# Designing a nanobody against a PAS domain-containing protein

The target, a PAS domain-containing protein from Oscillatoriales (possibly a single domain of it): MYPSYIAGTDQLYPDDNLPLERAWRGESVVVDDIEVHQPDRIIPVEARARPIHDAHGNITFAITTFQDINERQKAEA

The starting nanobody, numbered sequentially along its chain: QVQLAETGGGLVQPGGARTLSCAASESSIIYYNMGWYRQAPGKPRELVAEISTGGKTKYGDSLKGRFTISRDNAANTVNLQMNNLAPEDTALYYCNAIRYLGNALRGYWGQGTQVTVSS

Predicted structure:
Amino acid sequence: MYPSYIAGTDQLYPDDNLPLERAWRGESVVVDDIEVHQPDRIIPVEARARPIHDAHGNITFAITTFQDINERQKAEA
Amino acid sequence: QVQLAETGGGLVQPGGARTLSCAASESSIIYYNMGWYRQAPGKPRELVAEISTGGKTKYGDSLKGRFTISRDNAANTVNLQMNNLAPEDTALYYCNAIRYLGNALRGYWGQGTQVTVSS
């Protein structure tokens, strides 16, 4: 899998701040400060992540989704 | 289904060492990434260490090599060796077992074991 970076920088996205990891700890998050670096291009993404709780309130599942926001950023520029 | 039980907590002097153990039952840990998290009162739960099914380790940023995670698949246990403990390490320590499923994960948490570092 290609690495994720803090948008606009050459700094790797901190592993413990990744949306999926935050969701596993109980956060529902939407962030747009992630860029995925592929060999030939950089993809800015919006990431959404949330936990799923069981009937006792324990987190047993977490999911993240990514949306390419290149077109949104072009329109805003 | 995985059931997780943490042991090894308690009161520790500053500079001391302690090993936490996580015993798994109901299923083998060979299929899971295993981890330790901690939570101090009033703070969010944070990553301490994770060890993959293949033995690759990852540690929280603030730990500076003082902690070592290991797994014993034959004993169905995961251990956290903690060295040079300080008062800021006081927290409830949780074991977890997780499987990554692409853009998702599924897992289980233990009930936690308290580590208290006195001055």
């Amino acid at each position: 899998m290609y690495p994720s970076y803090i948008a606009g920088t050459d700094q790797l996205y901190p592993d413990d701040n990744l949306p999926l990891e935050r969701a596993w700890r109980g956060e529902s998050v939407v962030v747009d400060d992630i860029e995925v670096h592929q060999p030939d291009r950089i993809i800015p993404v919006e990431a959404r992540a949330r936990p799923i709780h069981d009937a006792h309130g324990n987190i047993t599942f977490a999911i993240t989704t990514f949306q390419d926001i290149n077109e949104r950023q072009k329109a805003e520029a | 289904q995985v059931q997780l039980a943490e042991t090894g907590g308690g009161l520790v002097q500053p500079g001391g060492a302690r090993t936490l153990s996580c015993a798994a039952s109901e299923s083998s840990i060979i299929y899971y990434n295993m981890g330790w998290y901690r939570q101090a009162p009033g703070k969010p739960r944070e990553l301490v260490a994770e060890i993959s099914t293949g033995g690759k380790t990852k540690y929280g940023d603030s730990l500076k090599g003082r902690f070592t995670i290991s797994r014993d698949n034959a004993a169905n246990t995961v251990n956290l060796q903690m060295n040079n403990l300080a008062p800021e390490d006081t927290a409830l320590y949780y074991c977890n077992a997780i499987r990554y499923l692409g853009n998702a994960l599924r897992g289980y948490w233990g009930q936690g074991t308290q580590v208290t570092v006195s001055s």

All structures and binding effects here are computer predictions, not measurements.

## The CDR3 backbone and CDR2

Is it worth making A104G and R106P in the binder? Probably not; binding is predicted to fall sharply. In the starting design, CDR3 residues Ala104 and Arg106 both lie against the target's Phe61, and Ala104 also meets Ile63. The variant has no reliable placement. Glycine loosens a backbone and proline restricts it, so either could upset this stretch's pairing with the target's strand.

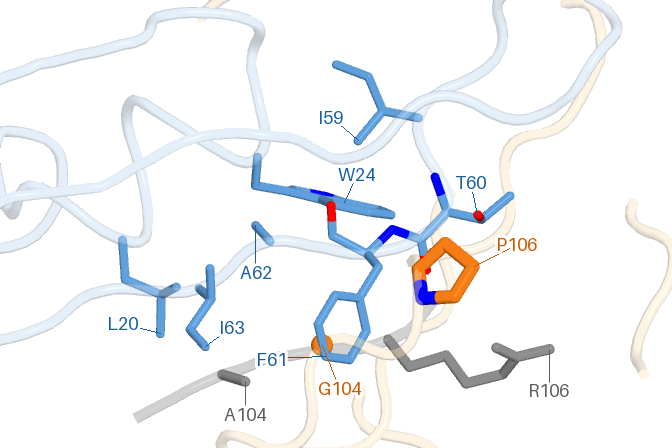
A104G and R106P laid onto the earlier pose near Phe61 and Ile63, with old side chains gray, new ones orange and target residues blue. Here and below, any dashes link polar atoms that lie close in one sampled model; the description keeps to bonds found in a majority of the models.

Can a variant with K58R and G107L out-bind the running best? No, it is predicted to fall far short. The binder's Lys58, in CDR2, only grazes the target's Asp15 and Glu21, while Gly107 hydrogen-bonds to the target's Thr60, backbone to backbone. No convincing complex forms. Leucine may crowd that pairing, though the arginine could also be responsible.

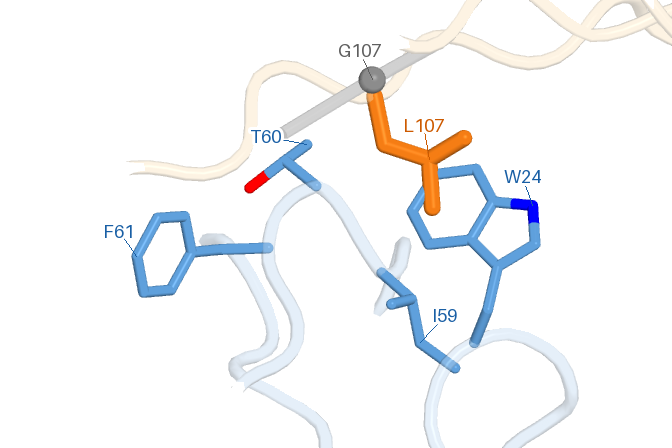
G107L laid onto the earlier pose, with the target's Trp24, Ile59, Thr60 and Phe61.

Would ordering K56Y give me a better binder than I have now? No, a worse one is expected. Lys56 in CDR2 has no lasting contact with the target, yet the tyrosine variant cannot be placed with confidence. The contacts do not explain this loss.

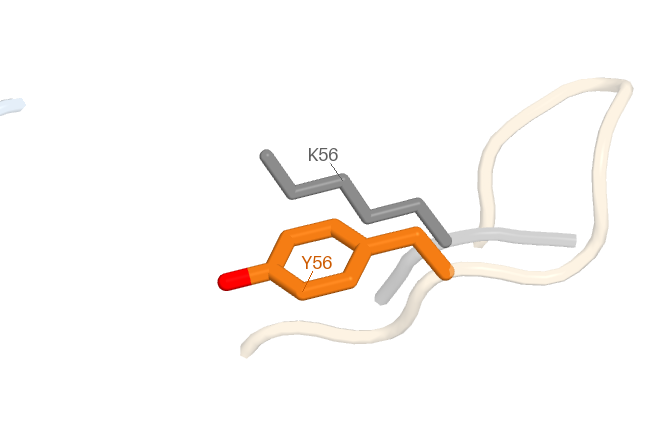
K56Y, with no target residue close enough to draw.

What's the likely effect of K58L with Y100F? Likely a large loss in binding, and the modelled position is uncertain. Tyr100 in CDR3 rests on the target's Leu20 and hydrogen-bonds to Glu21. Phenylalanine lacks the hydroxyl for that bond, while leucine at 58 removes a positive charge near acidic target residues. Either could matter.

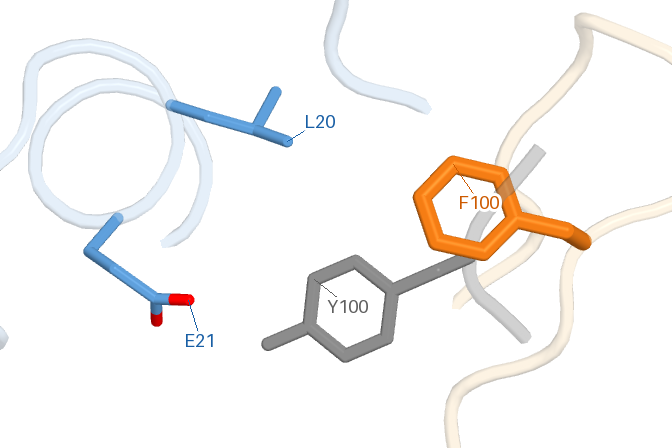
Y100F laid onto the earlier pose beside the target's Leu20 and Glu21.

## The tip of CDR3

Are N103M and Y108M worth making? Probably not; a steep drop in binding is predicted, with no dependable pose. The binder's Asn103 sits against the target's Thr64 and bonds to its backbone through both main chain and side chain, whereas Tyr108 merely brushes Trp24. Methionine cannot replace the side-chain bond, but losing the ring at 108 might equally disturb the loop.

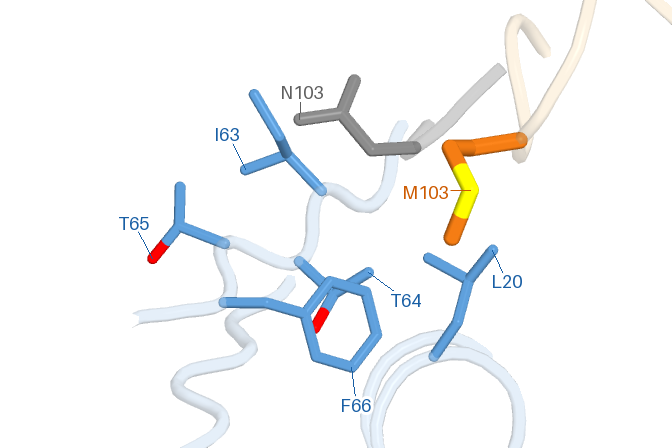
N103M laid onto the earlier pose near the target's Ile63, Thr64 and Phe66.

Can Y100R with N103H out-bind the running best? No, a tie is predicted. Arg100 gives up the hydrogen bond to the target's Glu21 and only skims Met1 and Leu20. His103 loses the side-chain bond to Thr64 but keeps the backbone pairing and reaches Phe66. The binder's Trp109 gains the target's Asn58, while Ala104 leaves Phe61. Neither lost hydrogen bond seems essential, and the starting design remains the running best.

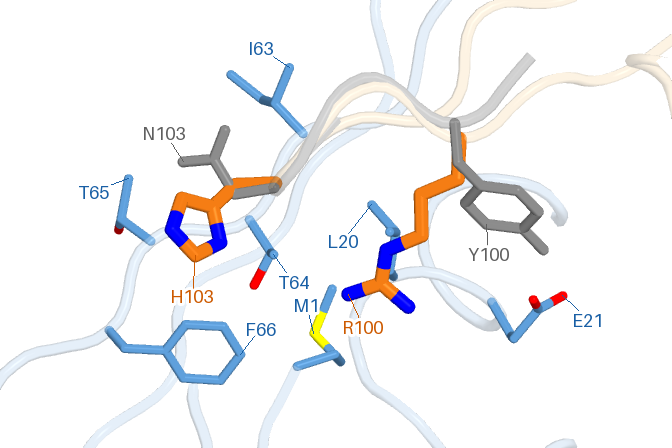
N103H and Y100R among the target's Met1, Leu20, Glu21, Thr64 and Phe66.

## CDR3 against the target's helix

Would ordering I98R with R106E give me a better binder? Yes, a better one is predicted, and both substitutions are carried forward. The binder's Ile98 simply lies against the target's Trp24; arginine keeps that contact and adds a salt bridge to Glu21. Glu106 rests on Phe61 as Arg106 does, and framework Trp109 shifts from the target's Trp24 to Asn58. The salt bridge is the more plausible source of the gain, although this round does not isolate it.

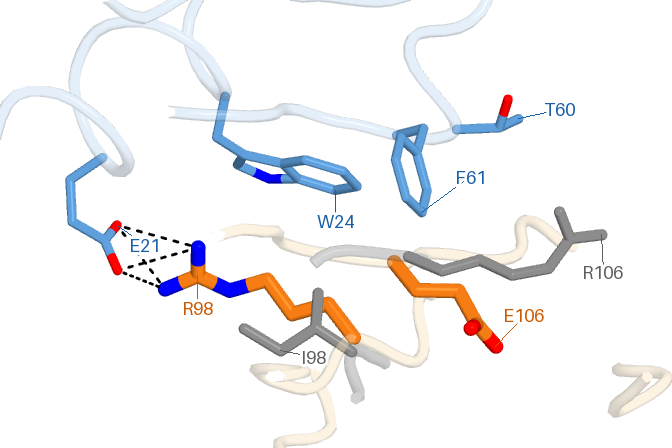
R106E and I98R with the target's Glu21, Trp24, Thr60 and Phe61.

What's the likely effect of N96Y with G102F? Likely no real change in binding, so neither is kept. Tyr96 touches the target's Trp24 as lightly as Asn96 does in the running best. Phe102 finds no steady partner where glycine grazes Met1, and the binder's Asn103 loses its side-chain bond to Thr64. The extra rings seem to find little surface to cover.

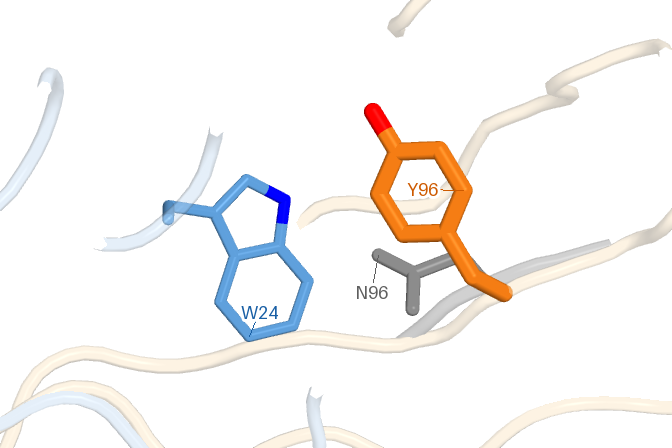
N96Y beside the target's Trp24.

Is R98Y with G102S worth a try? Probably not; binding is predicted to fall. The binder settles in a different pose, where neither Tyr98 nor Ser102 holds a contact with the target. Gly102 has little to lose, but Arg98 has its salt bridge to Glu21 and its packing on Trp24, which suggests that arginine helps set the binder's position.

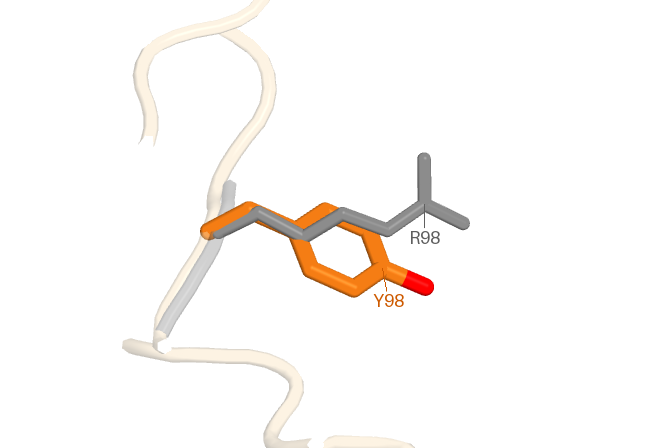
R98Y, with the old binder laid onto the new pose and no target residue close enough to draw.

Can the L105Y variant out-bind the running best? Yes, by a wide predicted margin, and it becomes the new running best. Leu105 lies against the target's Leu20 and Trp24 and pairs with the backbone of Ala62. Tyrosine keeps all of this, and also packs against Glu21 and hydrogen-bonds to it. The binder's Tyr100 loses its own bond to Glu21, and Asn103 its side-chain bond to Thr64. A ring tipped with a hydroxyl appears well matched to a hydrophobic patch with an acid at its edge.

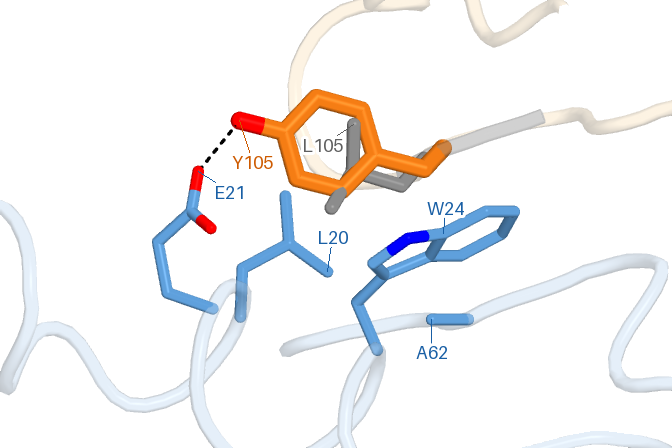
L105Y with the target's Leu20, Glu21, Trp24 and Ala62.

Would ordering R98F with N103Y give me a better binder? No, a much worse one is expected. Phe98 still meets the target's Trp24 but cannot form the salt bridge to Glu21, and framework Tyr37 loses a hydrogen bond to Trp24. Tyr103 keeps the pairing with Thr64 and adds Phe66, much as histidine does in the earlier tie. That points toward the missing arginine as the main cost.

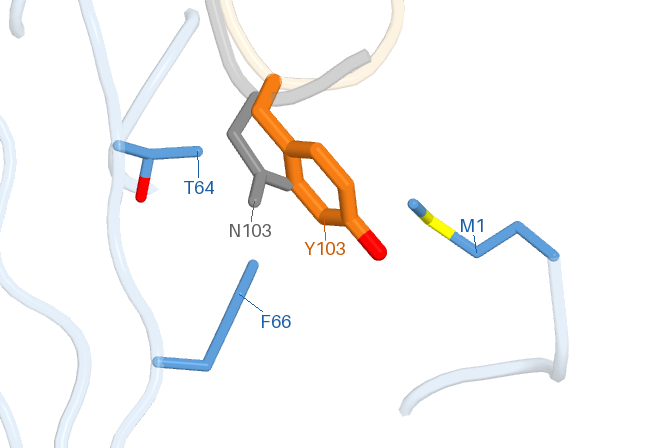
N103Y with the target's Met1, Thr64 and Phe66.

What's the likely effect of R98M with G107T? Likely a large loss in binding, with no trustworthy arrangement of the complex. Methionine has no charge to offer the target's Glu21, and threonine puts a branched side chain where Gly107 pairs with the target's Thr60. The helix and strand contacts may both suffer.

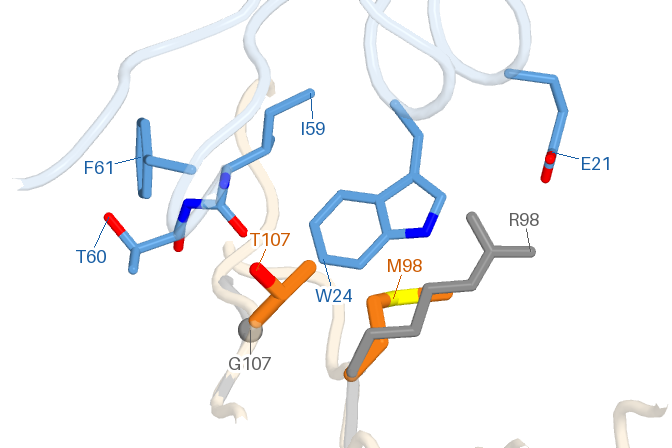
G107T and R98M laid onto the earlier pose near the target's Glu21, Trp24, Thr60 and Phe61.

## The strand edge and the acidic patch

Is it worth making T57L and E106R? Probably, yes. A gain in binding is predicted, and both join the running best. CDR2 position 57 has no steady target contact as threonine or leucine. Arg106, the starting residue restored, keeps glutamate's packing on the target's Phe61 and adds a hydrogen bond to the Thr60 backbone. The binder's Asn96 now sits against Trp24, though Lys58 comes near the like-charged target Arg25. The new bond is a plausible cause, but an indirect effect of Leu57 remains possible.

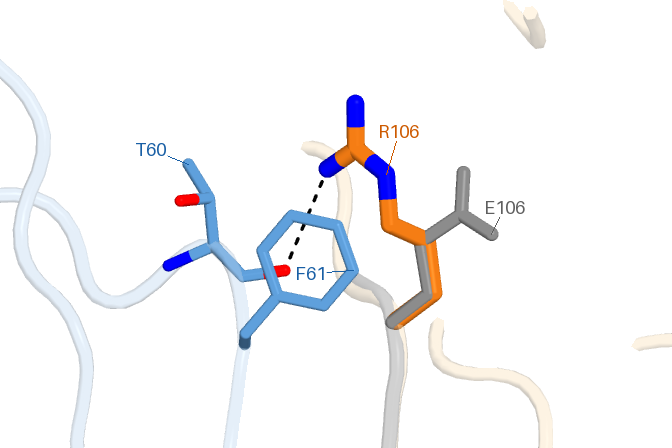
E106R beside the target's Thr60 and Phe61.

Can the R106G variant out-bind the running best? No, it is predicted to fall far short. Without the side chain, the hydrogen bond to the target's Thr60 disappears and only a faint touch on Thr60 and Phe61 remains. The binder's Asn96 and Trp109 also lose their packing on Trp24. Since this substitution stands alone, it suggests that the side chain at 106 helps seat the whole loop.

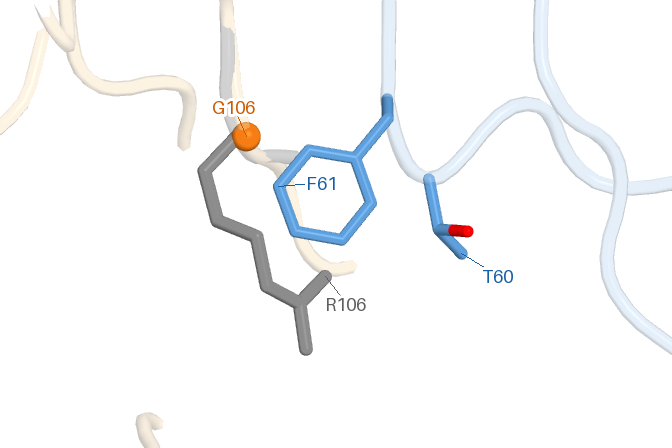
R106G beside the target's Thr60 and Phe61.

Would ordering K58R with R106Y give me a better binder? No, the prediction is for a far worse one. The binder's Lys58 now forms a salt bridge with the target's Asp16; arginine keeps it and adds Glu21, and Asn103 regains its side-chain bond to Thr64. Tyr106 still lies on Phe61 but lacks the bond to Thr60, and Asn96 slips off Trp24. Those losses may outweigh the gains, or arginine may simply fit poorly at 58.

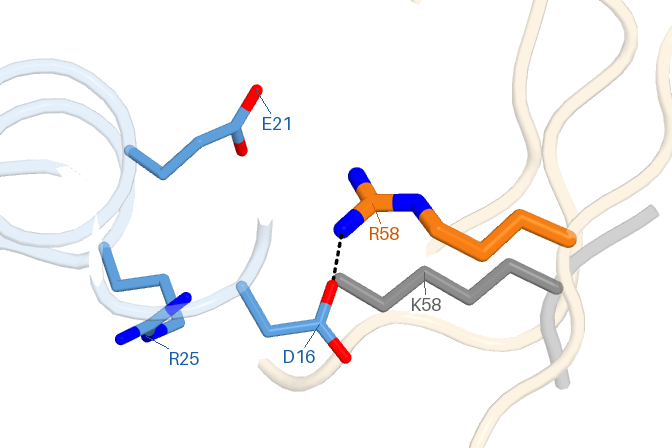
K58R with the target's Asp16, Glu21 and Arg25.

What's the likely effect of A104K with R106F? Likely a large loss in binding, and the variant finds no convincing pose. Lysine brings length and charge to where the binder's small Ala104 meets the target's hydrophobic Ile63. Phenylalanine cannot make Arg106's side-chain bond to Thr60. Either could destabilize the strand pairing.

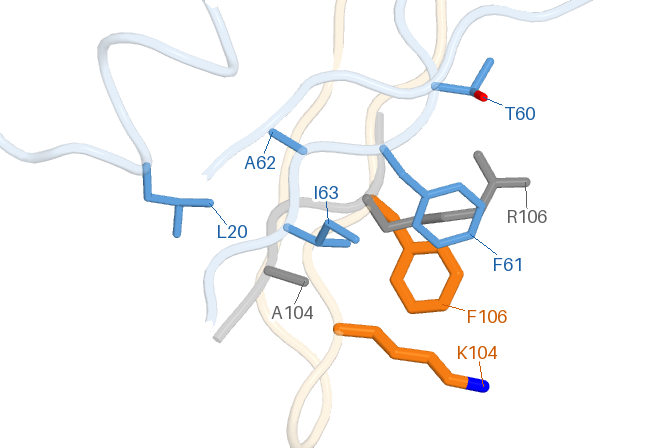
A104K and R106F laid onto the earlier pose along the target's Thr60, Phe61, Ala62 and Ile63.

Are R98Q and G107E worth making? Probably not; binding is predicted to fall sharply, with no reliable placement. Glutamine is polar but cannot form Arg98's salt bridge to the target's Glu21. Glutamate adds bulk and charge where Gly107 pairs with Thr60. Their separate effects cannot be told apart.

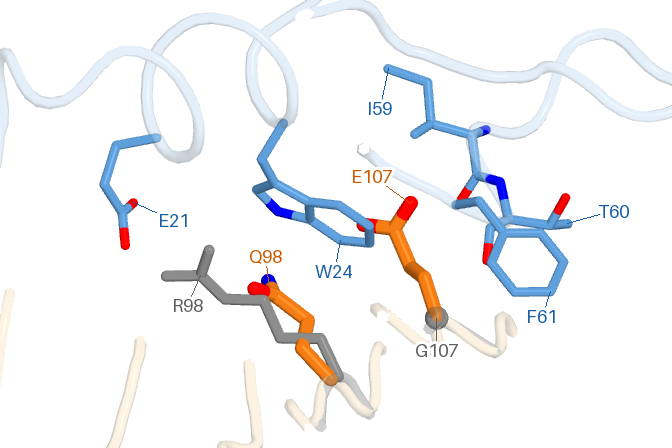
R98Q and G107E laid onto the earlier pose near the target's Glu21, Trp24, Thr60 and Phe61.

Can K58I with R98M out-bind the running best? No, it is predicted to fall short. The binder's Ile58 loses the salt bridge to the target's Asp16 and makes no steady contact. Met98 stays against Trp24 but loses the bridge to Glu21. Hydrophobic packing alone appears unable to replace these charge pairs, even with the repulsion from Arg25 gone.

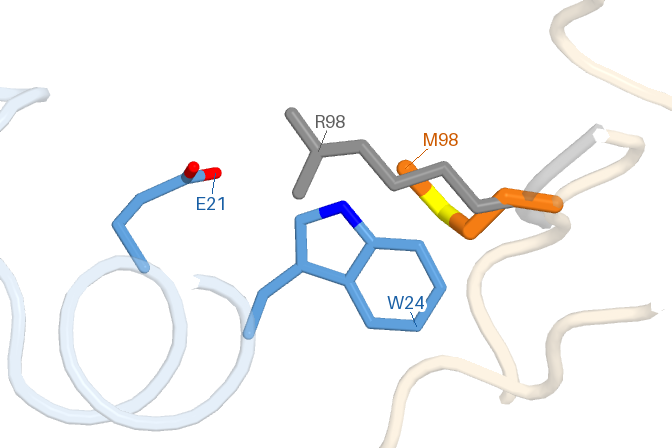
R98M beside the target's Glu21 and Trp24.

## What this target wants from a binder

The best design overall carries T57L, I98R and L105Y, with Arg106 as at the start. It is predicted to bind far better than the starting nanobody, and its interface is modelled with confidence.

Its sequence: QVQLAETGGGLVQPGGARTLSCAASESSIIYYNMGWYRQAPGKPRELVAEISTGGKLKYGDSLKGRFTISRDNAANTVNLQMNNLAPEDTALYYCNARRYLGNAYRGYWGQGTQVTVSS

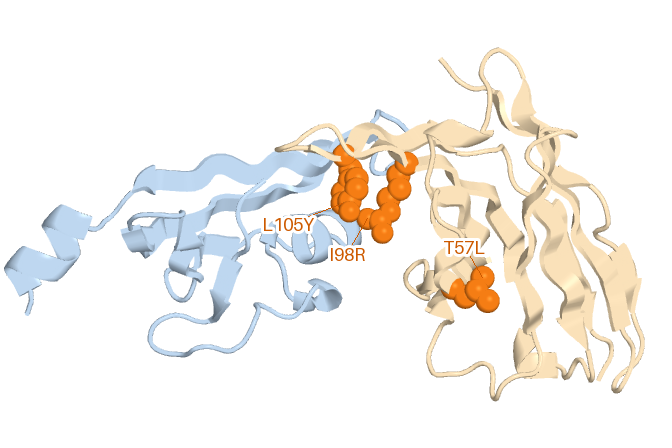
The final complex, with the target pale blue, the binder pale orange and side chains that differ from the start as orange spheres.

The predictions favor a CDR3 that pairs with the target's strand while covering the neighboring helix. The backbones of binder residues 103, 105 and 107 bond to the target's Thr64, Ala62 and Thr60. Along this stretch, they favor arginine at 106, which lies on Phe61 and bonds to Thr60, and keeping Ala104 and Gly107 small, though those two are only ever changed alongside other residues.

On the helix, they favor side chains that both pack and make polar contacts. Tyr105 covers the target's Leu20 and Trp24 while bonding to Glu21, and gives the clearest gain. Arg98 lies on Trp24 and pairs with Glu21, and every variant that replaces it with an uncharged residue fares worse. Lys58 meets the target's Asp16, while framework Tyr37, Arg45 and Trp109 add support at the target's Trp24, Asn58 and Ile59.

Binder positions 96, 100, 102 and 103 look more tolerant, though no substitution there brings a predicted gain. The predictions argue against removing the positive charges that face the acidic helix residues, adding bulk at 104 or 107, and putting glycine, proline or an aromatic ring at 106.